# A minibinder for a Pseudomonas SAM-dependent methyltransferase

The target is a SAM-dependent methyltransferase from Pseudomonas, or possibly one domain of it.

Target sequence: MTPVILSRKLTTSLPKIEAEKLCSEFSLWKDDGIGPGDFFGKDTAFARPPEVVRMGIRKVHLETPDVQDLWNAMLEAGKNNPLKFTSDKILVYGSLADLEHAPYLLLTILEPGHDQMEDPYVVRSLGVFYESERQQIGKFFPAGHWMTYGFPGTTD

Starting binder, 94 residues: MSRKTYTVQILFYRNEEGNPVAQHFVISRTVRADGSVTRRPVSHAEFAEILRRDPDLAREIADAAREVIGDEEFERLVAHARRVGDLPIALLAR

Here is the predicted structure of the unmutated complex.
């Protein structure tokens, strides 16, 4: 199970049910590679500025009601071109590859996503925010401060 | 016949107010008779219901959490979870 960490901003700004779903769906998406998480679409890195590119943060489009029928139709037709799965609700995230189990950090959701991604001030602020969250996680997530636990369910 | 298993991840940290908190989520994995595998998210409400119906499981998870963060931190975690309504974590005190 791919480890997922919400930023402090997402933890406080999302309704609890939405935060739970986001973490679970993201973990499934990373576990499966293409998986049942058709909730996630186009996934790209930032192209600039260099300091943000170096951080390796990414953006992924989230399924919204206004694109849901189109995305479902494309999936039913067997299409897997990620460039076609676009929306204006964008999750910004990064991989903490230097930590044990390489957890993903979910930073923030941008809506309207396209307008905000074109704003250089917004992109710089995301870089500053990512670095701040990485440092806090490094302080408060030493080895042994997380667990996974597997248990059986009912059979059909 | 199918088999279902669950995996819970719990990430322990302190919030800005200094309270111990846990970020947690659960995934189920179903293996069907034909060998096909399905994975899906499990809500906190469903997880809470599982823990309510299985106090031995809740104790096993609580014991594992105590091994990770120690008894004092675990008791503070559960106390805070009760105050803020983090029901699955609050049920680990049973």
């Amino acid at each position: 199970m791919t480890p997922v960490i919400l930023s402090r901003k997402l933890t406080t700004s999302l309704p609890k049910i939405e935060a739970e779903k986001l973490c679970s769906e993201f973990s499934l998406w990373k576990d499966d590679g293409i998986g049942p998480g058709d909730f996630f679409g186009k996934d790209t890195a930032f192209a600039r500025p260099p300091e943000v590119v170096r951080m390796g943060i990414r953006k992924v489009h989230l399924e919204t009601p206004d694109v849901q029928d189109l995305w479902n139709a494309m999936l039913e037709a067997g299409k897997n071109n990620p460039l076609k799965f676009t929306s204006d609700k964008i999750l910004v995230y990064g991989s903490l590859a230097d930590l044990e189990h390489a957890p993903y950090l979910l930073l923030t959701i941008l809506e309207p996503g396209h307008d905000q991604m074109e704003d250089p001030y917004v992109v710089r602020s995301l870089g500053v925010f990512y670095e701040s969250e990485r440092q806090q996680i490094g302080k408060f997530f030493p080895a042994g401060h997380w667990m996974t636990y597997g248990f059986p369910g009912t059979t059909d | 016949m199918s088999r279902k298993t669950y995996t819970v991840q719990i990430l322990f940290y302190r919030n800005e107010e200094g309270n111990p908190v846990a970020q947690h989520f659960v995934i189920s994995r179903t293996v069907r008779a034909d060998g096909s595998v399905t994975r899906r998210p499990v809500s906190h409400a469903e997880f809470a219901e599982i823990l309510r119906r299985d106090p031995d499981l809740a104790r096993e998870i609580a014991d594992a959490a105590r091994e990770v963060i120690g008894d004092e931190e675990f008791e503070r975690l559960v106390a805070h979870a009760r105050r803020v309504g983090d029901l699955p974590i609050a049920l680990l005190a049973r």

The site combines the target's strand W146–P152, its N-terminal segment and the helical stretch from K16 to L28. The binder's first strand pairs with W146–P152 through backbone hydrogen bonds, its second lies against the N-terminal segment and helix, and its own helices cover target M147, Y149 and F151. All structures and binding effects described here are computed; none has been measured.

Each round makes one or more swaps in the baseline, the best binder so far.

Round 1. L11→F scores above the starting design. This first-strand position keeps its packing against target I5 and W146 and trades F141 for H145, while binder Q9 and Q23 gain hydrogen bonds to the target's V4 backbone and T11, respectively. The larger, flat ring probably fills this hydrophobic patch better. F11 enters the baseline.

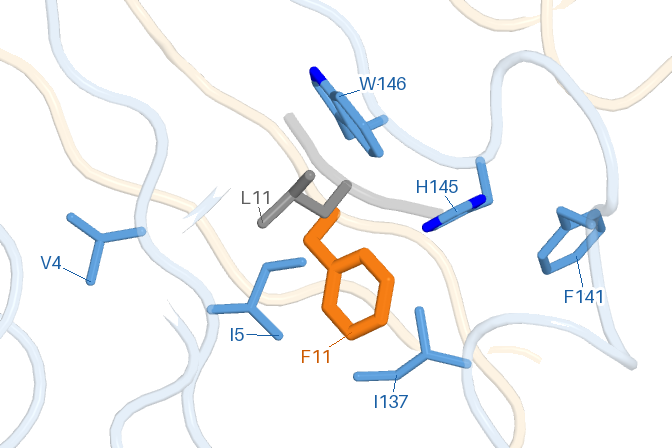
L11→F near target I5, F141, H145 and W146, with the old side chain gray, the new one orange and target residues blue. Dashes in these pictures mark polar contacts in a single prediction; the text goes by what most predictions agree on, which may be fewer bonds.

Round 2. With Q23→V + H44→V + L57→F + I69→L, predicted affinity decreases sharply. In the baseline, second-strand Q23 hydrogen-bonds to the target's L6 backbone and T11, while helical H44, L57 and I69 touch target E20, F151 and F141, respectively. Valine cannot make glutamine's side-chain bonds, but the variant has no reliable placement, and no one swap can be blamed.

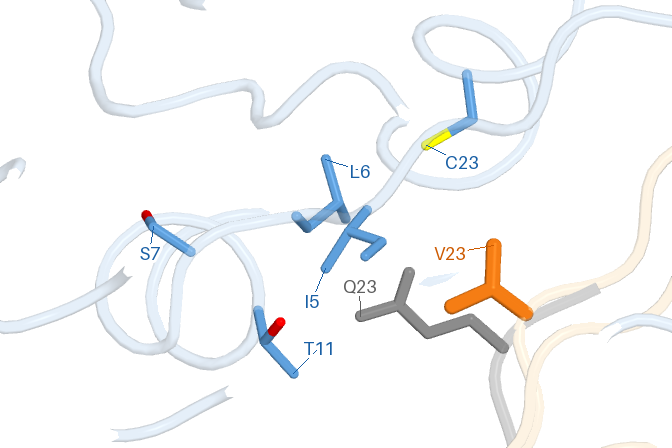
Q23→V beside target I5, L6 and T11.

Round 3. T7→N + V8→R + R14→W + F25→V scores below the baseline. In the first strand, N7 still touches target M1 and W14 reaches F140, but R8 keeps only its backbone bond to Y149, losing valine's packing. In the second, V25 gives up target V4 and S27. The lost packing may outweigh what the tryptophan adds.

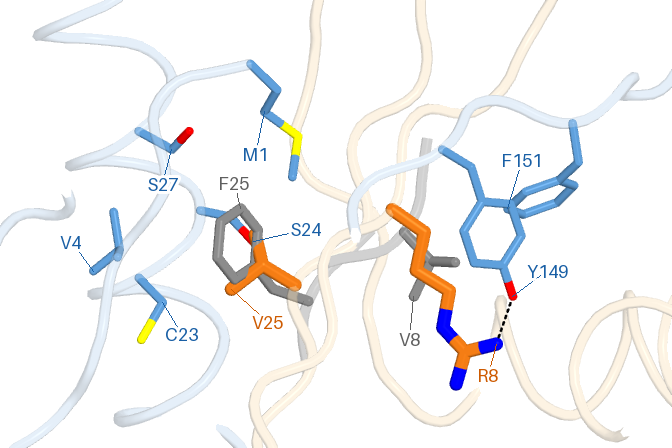
F25→V and V8→R with target M1, V4, C23, S24, S27 and Y149.

Round 4. The predicted effect of P41→Y + E60→Y is negative. In the third strand, Y41 retains target S24 but exchanges L28 for K21. In the second helix, E60 had hydrogen-bonded to target Y149, which Y60 only grazes. A carboxylate is a good partner for a tyrosine hydroxyl, so that loss may matter, though either swap could be responsible.

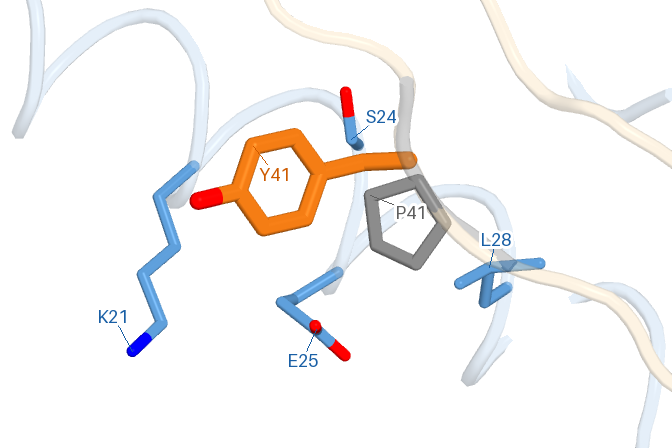
P41→Y among target K21, S24, E25 and L28.

Round 5. Y6→I + I27→N is much less likely to bind, by the model. First-strand Y6 had packed against target F151 and G153, and second-strand I27 against M1 and L28. One swap removes an aromatic ring and the other makes a hydrophobic contact polar. No dependable bound structure emerges to separate their effects.

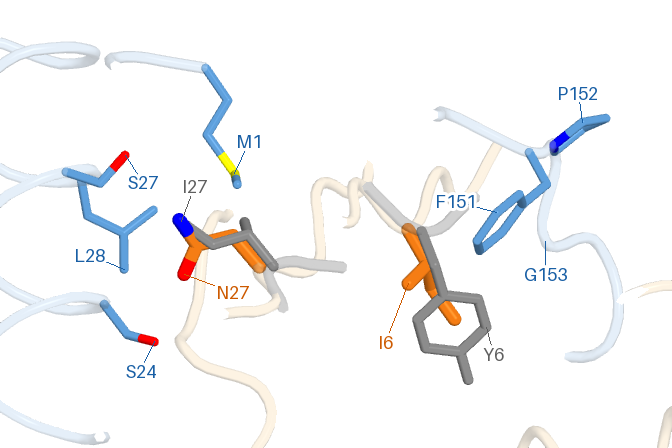
Y6→I and I27→N with target F151, G153, M1 and L28.

Round 6. Y6→I alone scores far below the baseline. Again the model cannot settle on a complex, so this swap is enough for a loss like the previous one, and the cost of I27→N stays unknown. Isoleucine could in principle keep the backbone bond to target F151, which suggests that tyrosine's broad ring is what secures this end of the strand pairing.

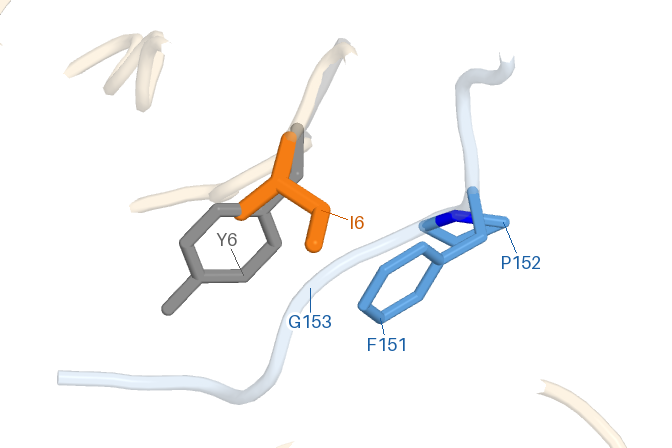
Y6→I next to target F151, P152 and G153.

Round 7. For E16→D + R39→D, predicted affinity increases. Loop residue E16 has no lasting contact in the baseline, whereas the shorter D16 forms a salt bridge with target R8. In the third strand, D39 still packs on target L28 but loses arginine's salt bridge to D32. The new bridge may be the more useful one, although neither swap is tested alone. Both are kept.

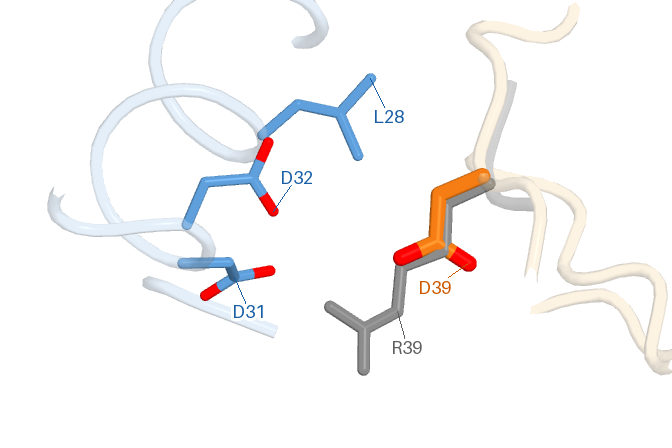
R39→D near target L28, D31 and D32.

Round 8. D86→F is predicted to be harmful. The loop aspartate only brushes target K16 in this baseline, while phenylalanine packs against it. Added contact is evidently not enough: an acid complements the lysine's charge, whereas a ring here may be left largely exposed to water.

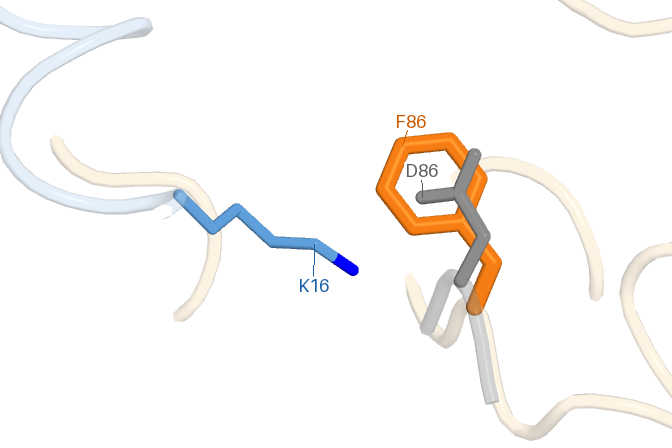
D86→F beside target K16.

Round 9. Q9→K + L57→K has a strongly negative predicted effect. First-strand Q9 had touched target M1, P3 and T148 and hydrogen-bonded to the V4 backbone; K9 contacts only W146 and T148. K57, in the second helix, still meets target F151 but brings a charge to a hydrophobic contact. Either a loosened hold on the target's N-terminus or that charge could explain the loss.

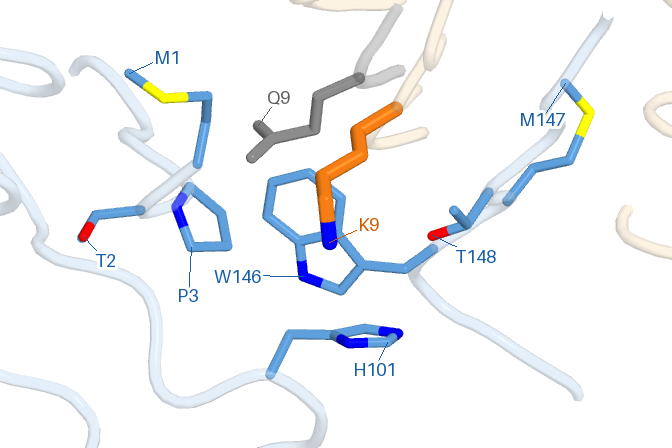
Q9→K among target M1, P3, W146 and T148.

Round 10. M1→S + V26→A is more likely to bind, by the model. The binder's first residue has no stable target contact in either form, and second-strand position 26 merely skims target S24 before and after. The contacts do not explain the gain. Both swaps carry forward.

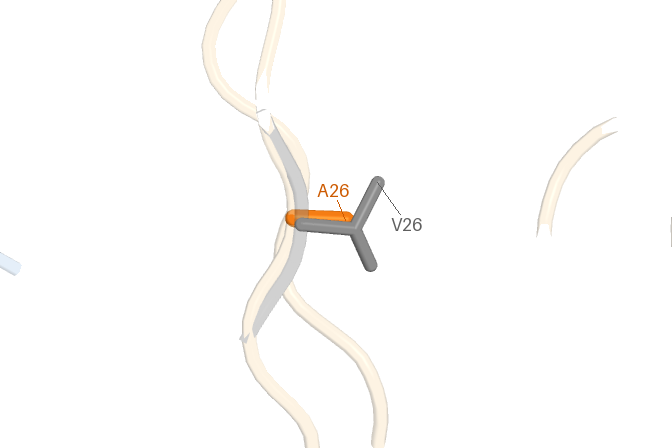
V26→A, with no target residue close enough to be drawn.

Round 11. R40→S + A45→E + L57→I + E67→A is predicted to be helpful. I57 preserves the hydrophobic contact with target F151, while third-strand S40 and helical E45 and A67 make little or no contact. Elsewhere, binder H24 gains packing and a hydrogen bond with target E20, and binder H44 reaches I17 but loses its backbone bond to E20. The benefit may therefore be indirect, and all four swaps join the baseline without individual credit.

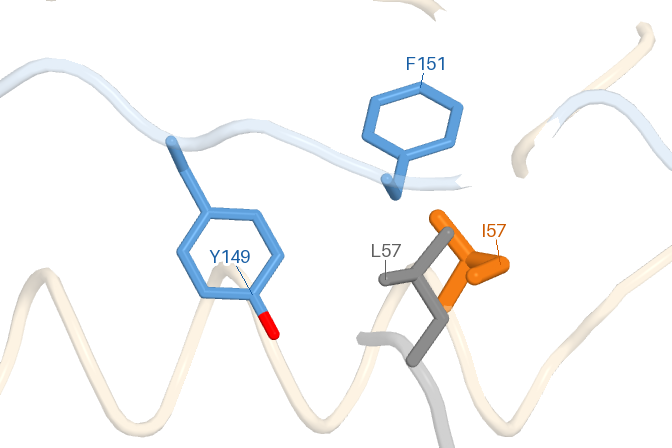
L57→I near target Y149 and F151.

Round 12. Predicted affinity decreases with E60→F + A65→L, both in the second helix. F60 packs on target Y149 but cannot make glutamate's hydrogen bond, and L65 makes fuller contact with M147 than alanine did. Binder V8 and F47 lose their packing on target Y149 and F151, respectively. As in round 4, a ring seems a poor substitute for the acid, though it again comes with another swap.

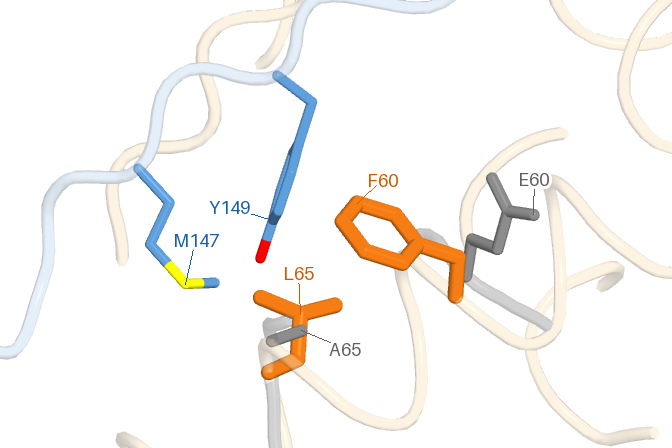
E60→F and A65→L against target Y149 and M147.

Round 13. T7→A + F11→M, both in the first strand, scores below the baseline. A7 still touches target M1. M11 holds on to target I5 and W146 but misses F140, which phenylalanine reaches in this baseline. Taken with round 1, this suggests that a rigid ring suits the patch better than an aliphatic chain, although the alanine may contribute.

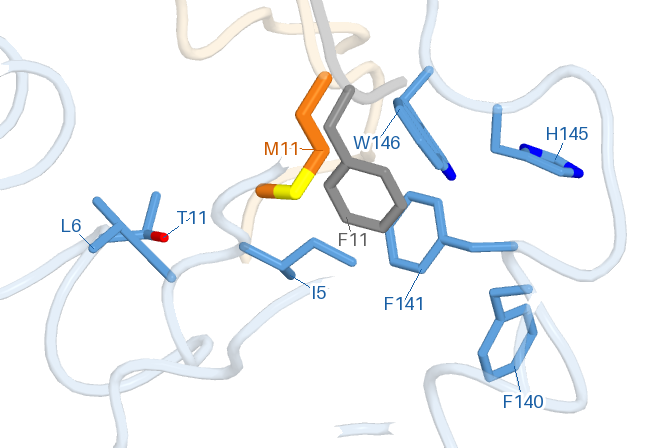
F11→M near target I5, F140 and W146.

Round 14. V8→L + F47→M is less likely to bind, by the model. L8 keeps the backbone bond to target Y149 but loses the packing, as arginine did. M47, in the first helix, still touches target F151, though without a ring-to-ring contact. Valine's compact, strand-favoring shape or phenylalanine's ring may be what is missed.

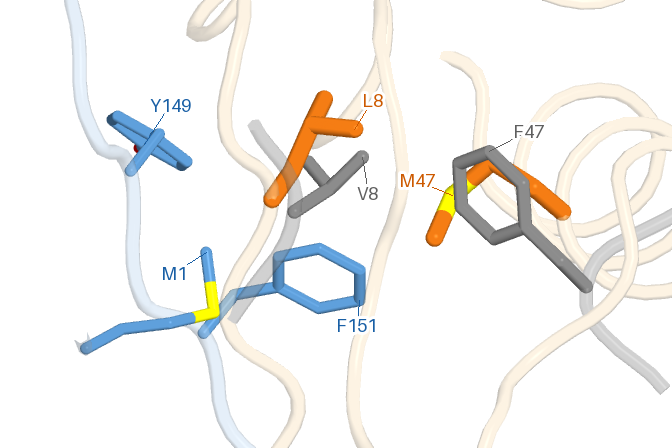
V8→L and F47→M with target Y149 and F151.

Round 15. F25→T + P88→E is predicted to be very harmful. F25 had spanned target M1, V4, C23, S24 and S27, and threonine retains only M1. E88, in the last helix, gains a salt bridge with target K16, but binder Q9 and H24 lose their hydrogen bonds to the target. As in round 3, a small residue at 25 probably leaves a gap; removing the proline could add to the cost.

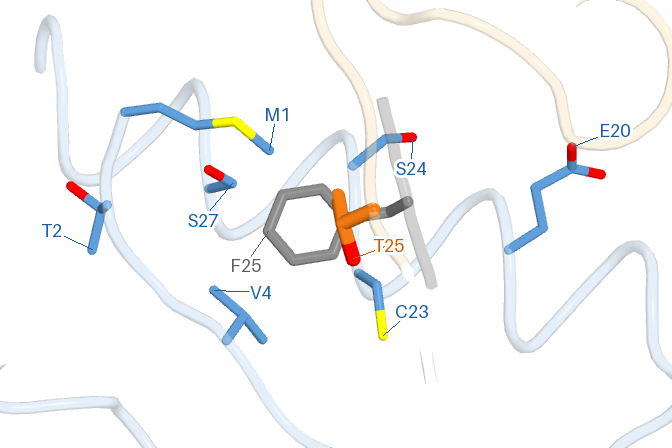
F25→T among target M1, V4, C23, S24 and S27.

Round 16. With A26→S + I27→F, both in the second strand, predicted affinity decreases greatly. F27 touches the same target M1 and L28 as isoleucine, and S26 adds a backbone hydrogen bond to S24. Binder H24 loses target E20, and binder H44 loses I17. The bulkier ring may shift the strand along the target helix, but the contacts only partly explain so large a drop.

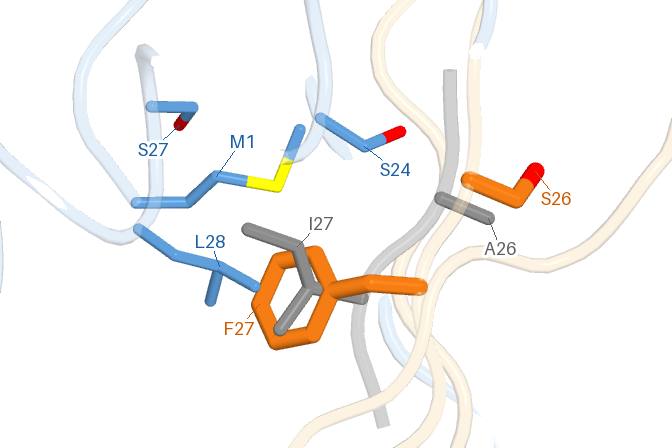
I27→F and A26→S near target M1, S24, S27 and L28.

The best design is the baseline from round 11, which scores far above the start and has a confidently predicted interface. It carries M1→S + L11→F + E16→D + V26→A + D39 in place of arginine, together with R40→S + A45→E + L57→I + E67→A.

Final binder: SSRKTYTVQIFFYRNDEGNPVAQHFAISRTVRADGSVTDSPVSHEEFAEILRRDPDIAREIADAARAVIGDEEFERLVAHARRVGDLPIALLAR

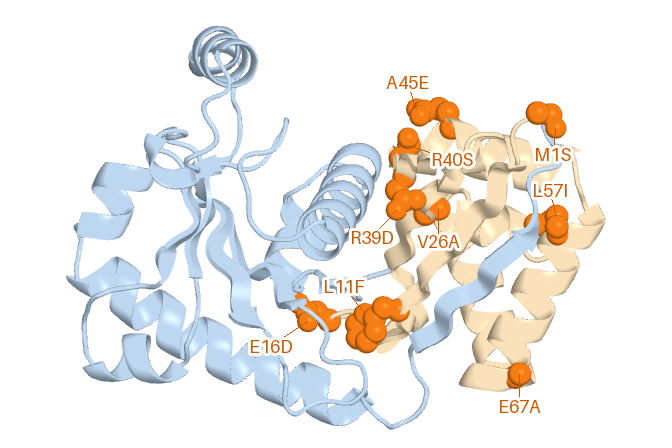
The final complex, with the target pale blue, the binder pale orange and side chains that differ from the start as orange spheres.

For this target, the predictions favor a binder strand that pairs with target H145–G153 through the backbones of positions 4, 6, 8, 10 and 12. Single swaps give the clearest side-chain preferences: tyrosine at binder position 6 against target F151, phenylalanine at 11 against target I5, F140 and W146, and aspartate at 86 near target K16.

Combined swaps suggest the rest more tentatively. The binder does best with a large ring at 25, between the target's N-terminus and helix, and with compact branched residues at 8 and 27. Phenylalanine at 47 and an aliphatic residue at 57 suit target F151. Polar residues belong where they have partners: binder Q9 and Q23 at the target's N-terminal backbone, binder H24 and H44 at target E20, binder E60 at target Y149, and binder D16 at target R8.

The predictions argue against shrinking the aromatic anchors, replacing hydrogen-bonding side chains with hydrophobic ones, or bringing charge against target F151. An added contact or salt bridge appears to be a poor trade when established packing is lost with it.